Side-chain swaps in a minibinder for a phage head-tail adapter protein

The target is a phage head-tail adapter protein from Methanobrevibacter: MTIPLFPNEEMCIYTLENKGYDYYGQNNEYVFKEKASIDMQPYSPSSSLREFGKILEDTYTVIFDIDVEISDTDQIIINNVKYEIVGSVETWNHGVLPHKEMLIKKLRKGDP

The starting binder has 90 residues: MEFYIRFLEKALEKLEKGESRMLYYQSKDGKRANASVPPDPDLFEIELFEYDKRKGEWIMIRELESKNKEEFERKLKELIEEFKEILANQ

Modelled complex:
Amino acid sequence: MTIPLFPNEEMCIYTLENKGYDYYGQNNEYVFKEKASIDMQPYSPSSSLREFGKILEDTYTVIFDIDVEISDTDQIIINNVKYEIVGSVETWNHGVLPHKEMLIKKLRKGDP
Amino acid sequence: MEFYIRFLEKALEKLEKGESRMLYYQSKDGKRANASVPPDPDLFEIELFEYDKRKGEWIMIRELESKNKEEFERKLKELIEEFKEILANQ
Repeated sequence: MTIPLFPNEEMCIYTLENKGYDYYGQNNEYVFKEKASIDMQPYSPSSSLREFGKILEDTYTVIFDIDVEISDTDQIIINNVKYEIVGSVETWNHGVLPHKEMLIKKLRKGDP
Repeated sequence: MEFYIRFLEKALEKLEKGESRMLYYQSKDGKRANASVPPDPDLFEIELFEYDKRKGEWIMIRELESKNKEEFERKLKELIEEFKEILANQ
């Protein structure tokens, strides 16, 4: 299946480099991995109800190039707003346009 | 106060070395700090929080942000000195 949408945003991908503890507490560091062009769309209310039995707020569908490396534990920044990945990254290797797809949810200020 | 100073100095270290990081630190005594040190020229940001036991929520006590690396570095150094002065007066 061909995805006819054009990229409309850019995401910065950060991967967990260190999860540690010191005298004062817990310290997590994420290192910048790469920037990628994405097709970002609101996750539809009908799909949300069908798949999760409820409407998910602040959730978006993100489609991007198959060559972009991403892990379920990566953190995403789009327009200076932090997002976390919901579930797993899906890879579509067949058809006219290979691509990856994932759901992301906006993180509130102060969230880890 | 030592928690915030150590965090801020770590963020300054990353900024001065040109390293792009997101930092998330949390203390045992109800303090939390995060920083975004992106590739220049992107938004540099630091947020400092303290847990308010009465309200049951984290309260932001400081926020720094700038799209200019030099401006951000100046503000960060000033904040470090401010907190060191507060600590010295305790």

The binder's first strand pairs with a target strand, making backbone hydrogen bonds to target Q26, N28, Y30 and F32. Side chains reach target D22 and E29, a patch around target Y14 and I77, and the target's tail, K109 to P112. All structures here are computed, so every effect on binding is a prediction, not a measurement.

Each step alters the parent sequence, the best design so far. Residues are the binder's unless marked as the target's.

1. Q26 pairs its backbone with target Q26. Is the Q26->P variant a stronger binder than the parent sequence? No, it is predicted to be weaker. P26 only grazes target Y24, and R6 loses its salt bridge to target D22. Proline has no amide hydrogen, which probably interrupts the strand pairing.

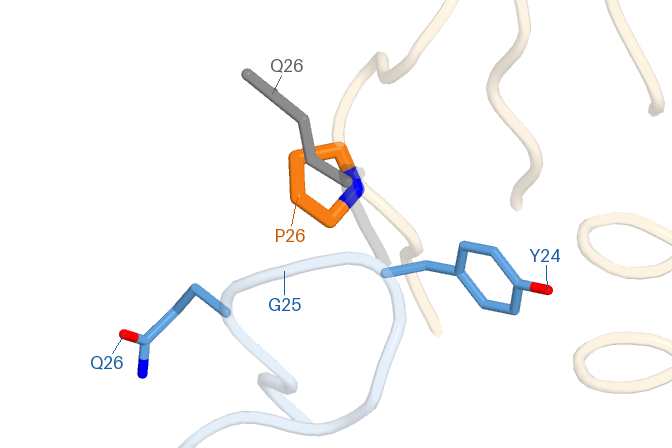
Q26->P near target Y24, G25 and Q26, with the old side chain gray, the new one orange and the target blue. Throughout, dashed lines are the polar contacts of just the one model drawn; the text counts only contacts that most of the models share.

2. R6 bridges to target D22, Y25 rests on target N27, and F49 on target G110. Would you expect R6->Q, Y25->L and F49->I to destabilise the complex? Yes, it is likely destabilised. No reliable pose emerges. Losing a charge and two rings could matter, but their effects cannot be separated.

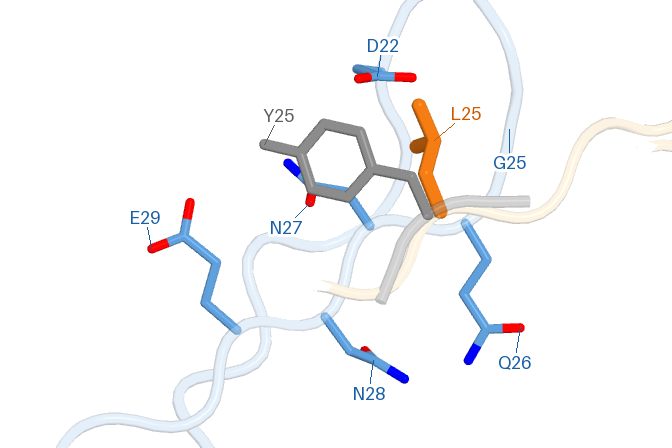
Y25->L near target D22 and G25 through E29.

3. M22 lies against target Y14, Q75, I77 and K82, Y25 meets target N27, and A33 has no steady contact. Is binding better after M22->I, Y25->I and A33->L, or not? It is predicted to be far worse. The binder cannot be placed with confidence, so no contacts single out a cause.

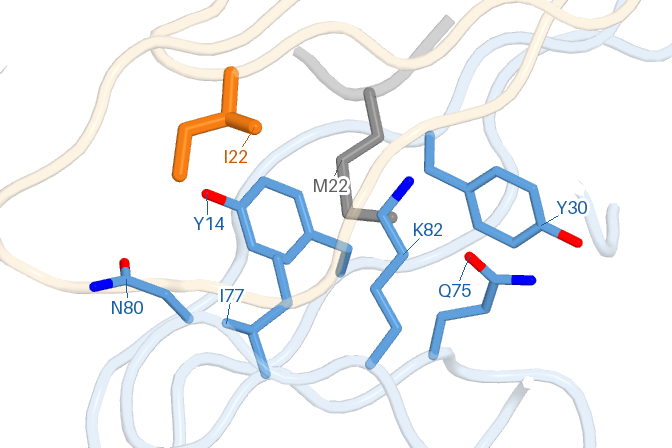
M22->I, laid onto the earlier pose, near target Y14, Y30 and I77.

4. S27 only brushes target Y24 and G25. Is S27->I bad news for binding? Yes, the prediction is very bad news, with no dependable pose. A bulky, branched side chain may not fit where the strand gives way to a loop.

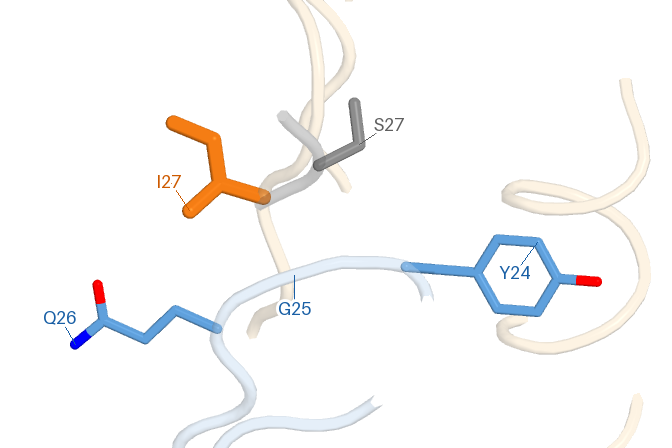
S27->I, laid onto the earlier pose, near target Y24, G25 and Q26.

5. M22 occupies the patch around target Y14 and I77. True or false: with M22->I alone, the binder no longer binds as well as the parent sequence? False; it is predicted to bind better, and the swap is kept. I22 contacts target Y14, Y30 and I77, while S20 and S36 gain hydrogen bonds to target Y14 and K82, respectively. Isoleucine is hydrophobic and favors strands, which plausibly suits this patch. The loss in step 3 therefore probably involves its companion swaps.

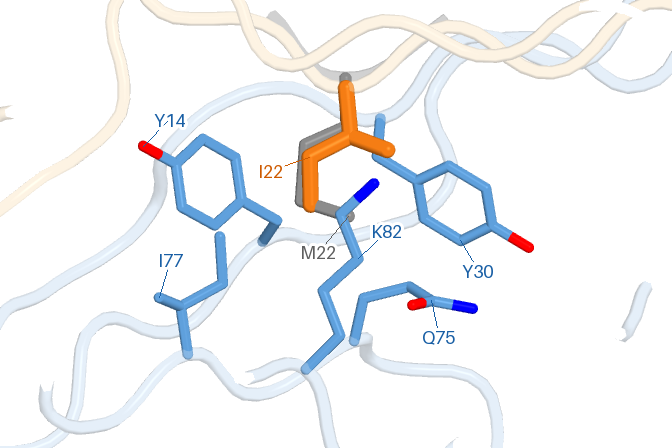
M22->I near target Y14, Y30, Q75, I77 and K82.

6. Y24 touches target P112, while R32 and F49 both reach target G110. Does the variant with Y24->L, R32->K and F49->Y bind more strongly? No, it is predicted to be equivalent, so the parent sequence stays. L24 keeps its backbone bond to target N28 and leans on target Y30, and K32 and Y49 hydrogen-bond to the backbone of target G110. The replacements seem to do comparable work.

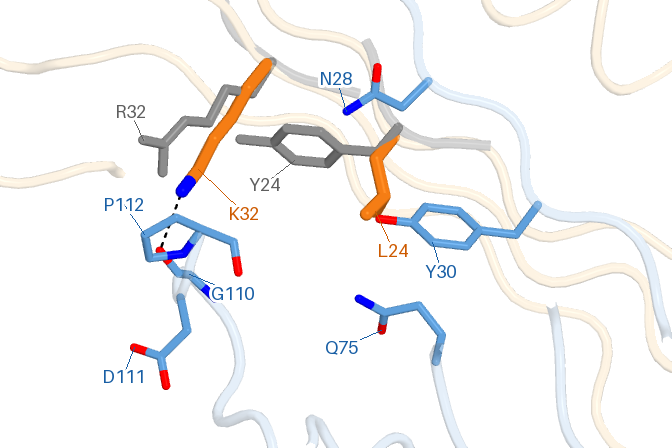
Y24->L and R32->K near target N28, Y30, G110 and P112.

7. R6 bridges to target D22 and lies against target Y24. Would you expect R6->K to destabilise the complex? No, stability likely stays the same, and the swap is not kept. K6 makes both contacts, suggesting that either long, positive side chain serves.

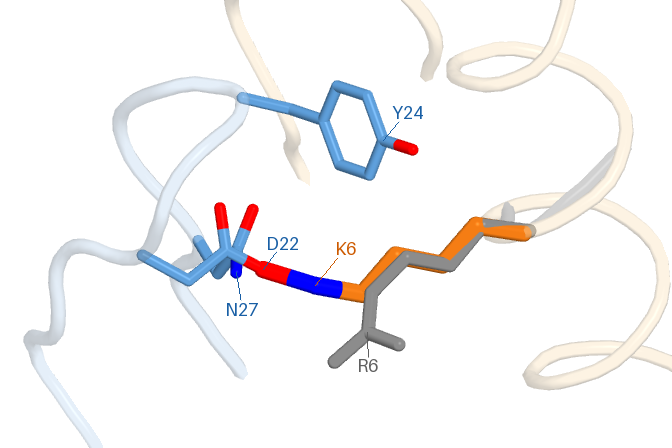
R6->K near target D22, Y24 and N27.

8. Y24 pairs with target N28 and touches target P112, and K28 pairs with the backbone of target Y24. Is binding better after Y24->N and K28->A, or not? Not better; predicted binding is about unchanged, and neither is kept. N24 retains the backbone bond and A28 loses its own, while R32 picks up target P112. The ring at position 24 appears dispensable.

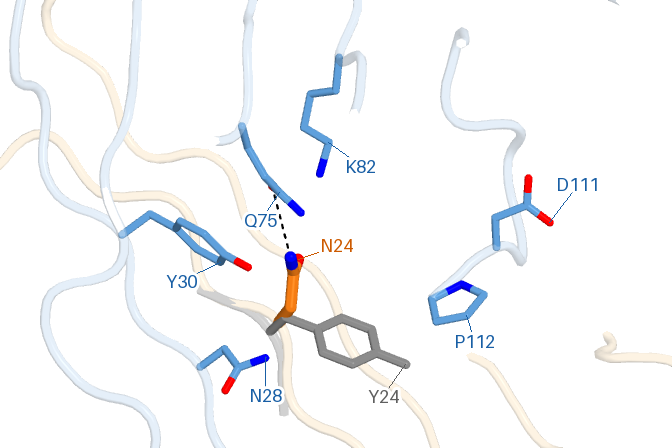
Y24->N near target N28, Y30, Q75 and P112.

9. S20 hydrogen-bonds to target Y14 and F32, and R21 forms salt bridges with target E17 and E29. Are S20->M and R21->I bad news for binding? Yes, modelled binding is far worse, and no trustworthy pose remains. Removing a hydroxyl and a charge from their polar partners is a plausible cause, though neither swap is isolated.

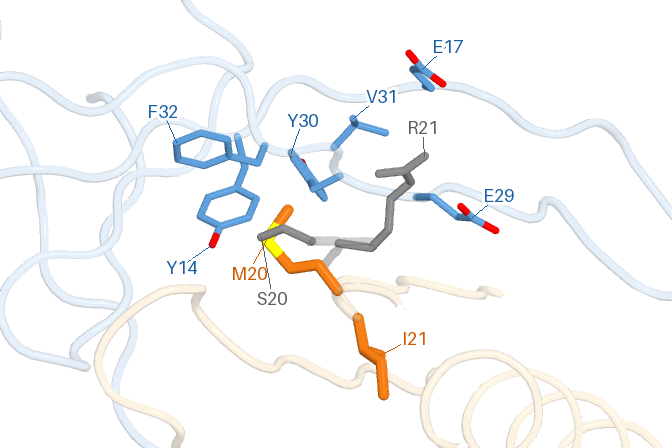
S20->M and R21->I near target Y14, E17, E29 and F32.

10. Y24, R32 and M60 contact target P112, G110 and K109, respectively. True or false: with Y24->L, R32->W and M60->T, the binder no longer binds as well? True, it is expected to bind far less well. Its placement is uncertain, leaving the cause open, although all three swaps alter residues that meet the target's tail.

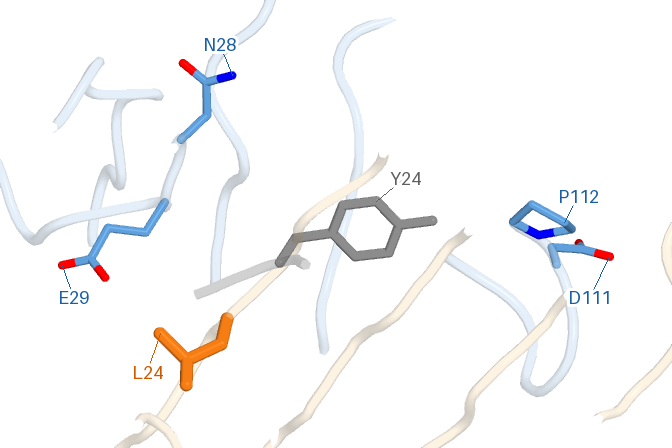
Y24->L near target N28, E29, D111 and P112.

11. Y25 rests on target N27, and R32 bonds to the backbone of target G110. Do Y25->L and R32->M make a stronger binder? No, a weaker one is predicted. L25 still meets target N27 and M32 touches target P112, but R21 and E45 lose salt bridges to target E17 and K109. Those indirect losses may contribute.

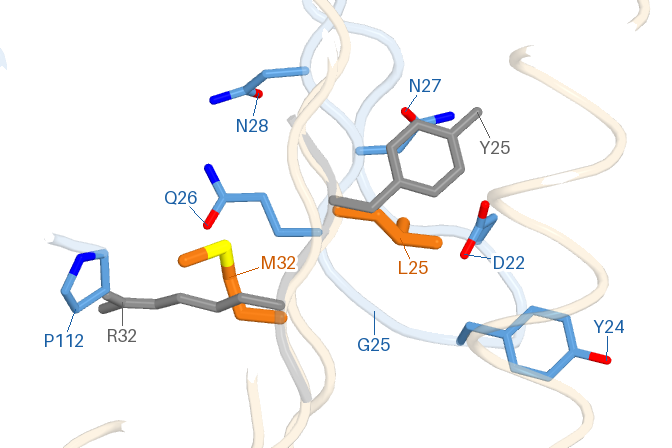
Y25->L and R32->M near target D22, N27 and P112.

12. S20 bonds to target Y14 and F32, Q26 pairs with target Q26, and K67 skims target N80. Would you expect S20->D, Q26->Y and K67->E to destabilise the complex? Yes, it is likely destabilised. D20 and Y26 preserve the bonds and add packing, while E67 has no lasting contact. Packing by D40 and E47 diminishes, but the contacts offer no clear explanation.

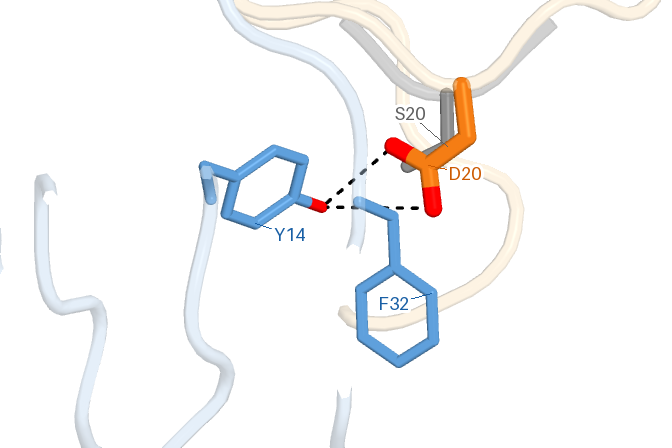
S20->D near target Y14 and F32.

13. F3 grazes target Y24, and R21 bridges to target E17 and E29. Is binding better after F3->M and R21->M, or not? It is computed to be worse. M3 settles against target Y24, but M21 scarcely reaches the target. The lost salt bridges are the likelier cause, consistent with step 9.

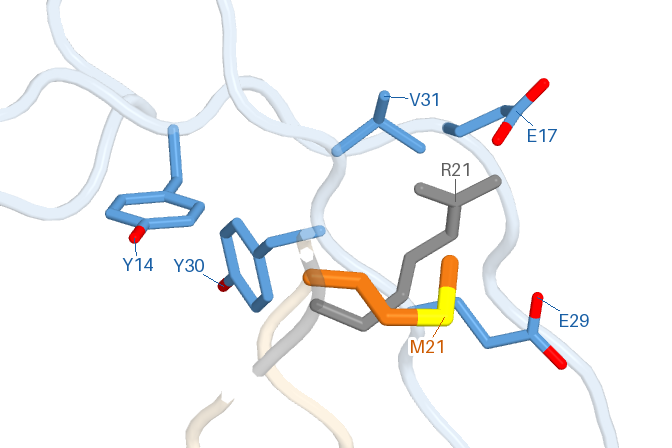
R21->M near target E17, E29 and V31.

14. Y24 touches target P112, and P41 sits against target I77 and N80. Are Y24->F and P41->L bad news? No, the prediction is neither good nor bad, and the parent sequence stands. F24 reproduces the tyrosine's contacts, while L41 loses steady contact. Neither the hydroxyl nor the proline's packing seems essential.

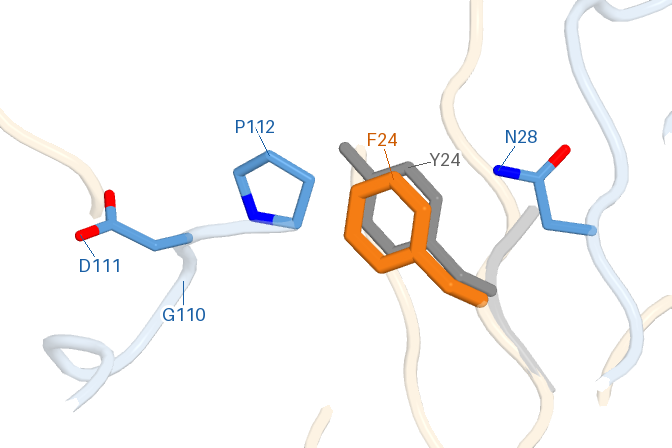
Y24->F near target N28, G110, D111 and P112.

15. Y25 lies against target N27. True or false: with Y25->Q, the binder no longer binds as well? True, predicted binding is far weaker, with no convincing pose. This lone swap suggests that the ring supplies packing, against the target or within the binder, that a flexible polar side chain cannot replace.

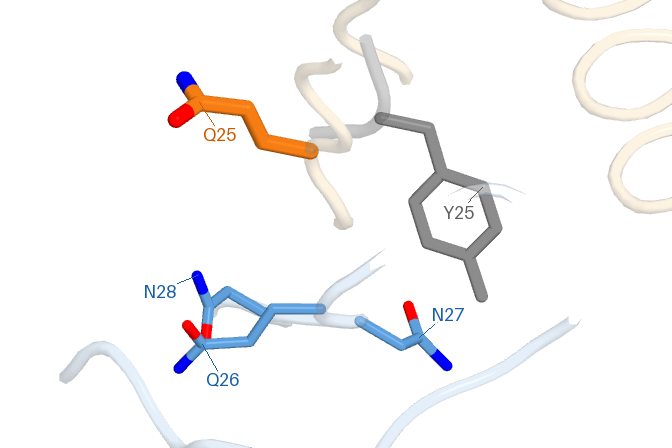
Y25->Q near target Q26, N27 and N28.

16. Y24 pairs with target N28 and touches target P112, and D42 hydrogen-bonds to target N80. Is the variant with Y24->E and D42->G a stronger binder? Yes, it is predicted to be stronger and becomes the parent sequence. E24 keeps the pairing and adds a hydrogen bond to target Q75, which I22 now touches too. G42 hardly meets target N80. Glutamate may suit this polar spot, and glycine may relax the loop, but the credit cannot be divided.

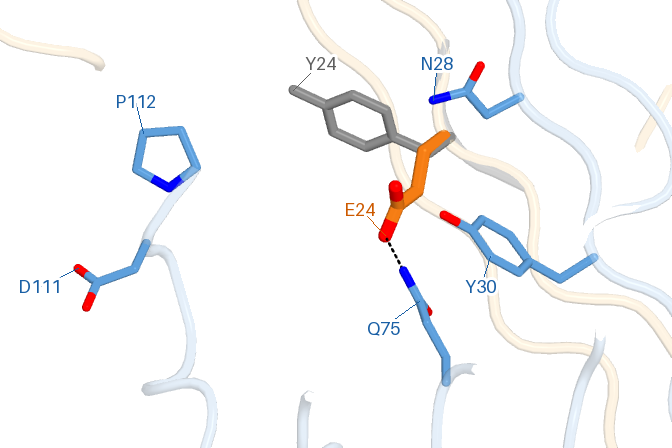
Y24->E near target N28, Y30, Q75 and P112.

17. F3 brushes target Y24, R32 now rests on target P112, and S36 just reaches target I77 and K82. Would you expect F3->I, R32->W and S36->I to destabilise the complex? No, it is likely stabilised, and all three carry forward. I3, W32 and I36 fit against target Y24, P112 and I77, respectively, and K10 gains bonds to target N27 and E29. Fuller hydrophobic contact is a reasonable explanation for the group. W32 also appears in step 10, so that loss probably depends on the surrounding residues.

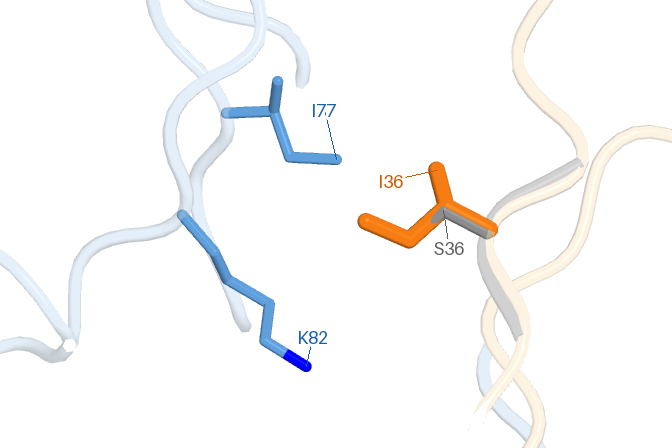
S36->I near target I77 and K82.

18. E24 now bonds to target N28, Q75 and K82, Y25 covers target D22 and G25 through N27, and Q26 pairs with target Q26. Is binding better after E24->Y, Y25->P and Q26->D, or not? It is predicted to be far worse, without a credible pose. Proline probably distorts the strand while removing the ring, and the other swaps may add to the damage.

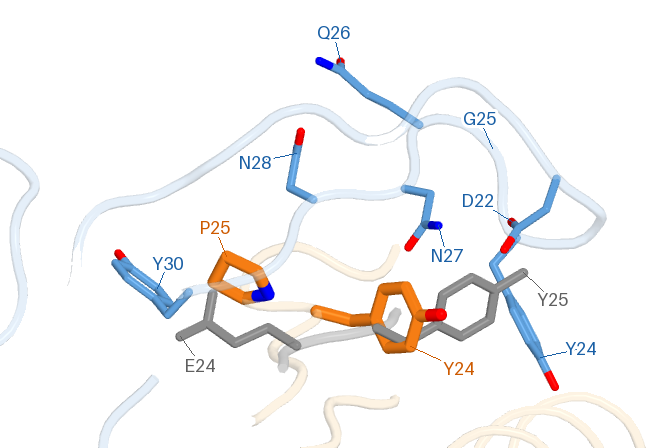
E24->Y and Y25->P near target D22, N27, N28 and Y30.

19. R21 forms salt bridges with target E17 and E29, E24 with target K82, and E45 with target K109. Are R21->Y, E24->F and E45->Y bad news for binding? Yes, a large loss is predicted. F24 lies against target N28 and Y30, but Y21 makes only glancing contact and Y45 nothing steady. The rings apparently cannot make up for the missing charge pairs.

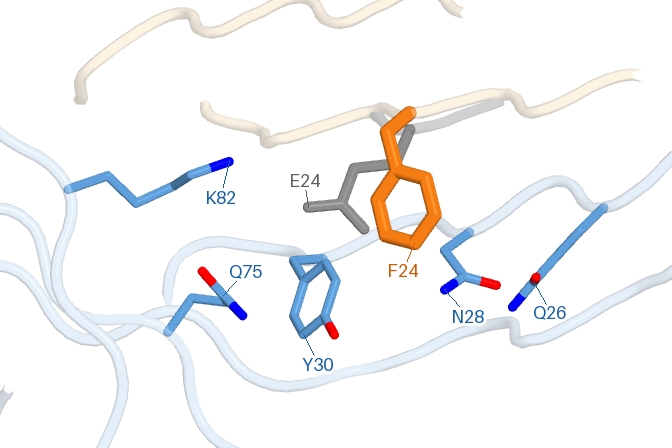
E24->F near target N28, Y30, Q75 and K82.

The best design comes from step 17 and is predicted to bind far better than the start. It carries F3->I, M22->I, Y24->E, R32->W, S36->I and D42->G: MEIYIRFLEKALEKLEKGESRILEYQSKDGKWANAIVPPDPGLFEIELFEYDKRKGEWIMIRELESKNKEEFERKLKELIEEFKEILANQ

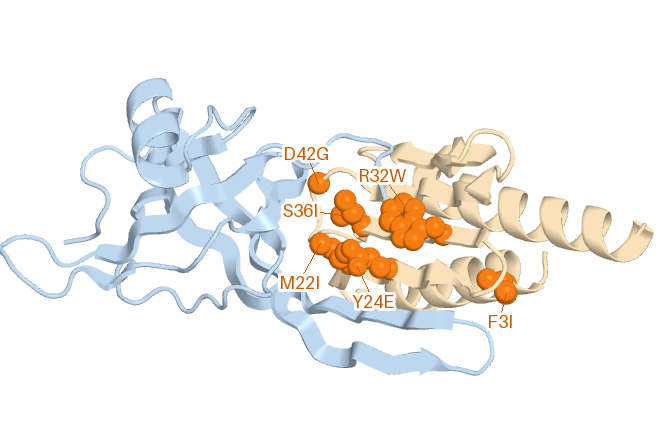
The final complex, with the target pale blue, the binder pale orange and side chains that differ from the start as orange spheres.

For this target, the predictions favor an unbroken pairing strand from binder position 20 to 26. Along it, they prefer a positive side chain at 21 for target E17 and E29, isoleucine at 22 for target Y14, Y30 and I77, and tyrosine at 25 over target D22 and N27. Position 24 is tolerant, though the best design uses glutamate to reach target Q75 and K82.

Around the strand, they favor arginine or lysine at 6 for target D22, acidic residues near target K109, and, as a group, hydrophobic side chains at 3, 32 and 36. They disfavor proline in the pairing strand, a bulky branched residue at 27, loss of the ring at 25, and trading the salt bridges at 21 for uncharged bulk.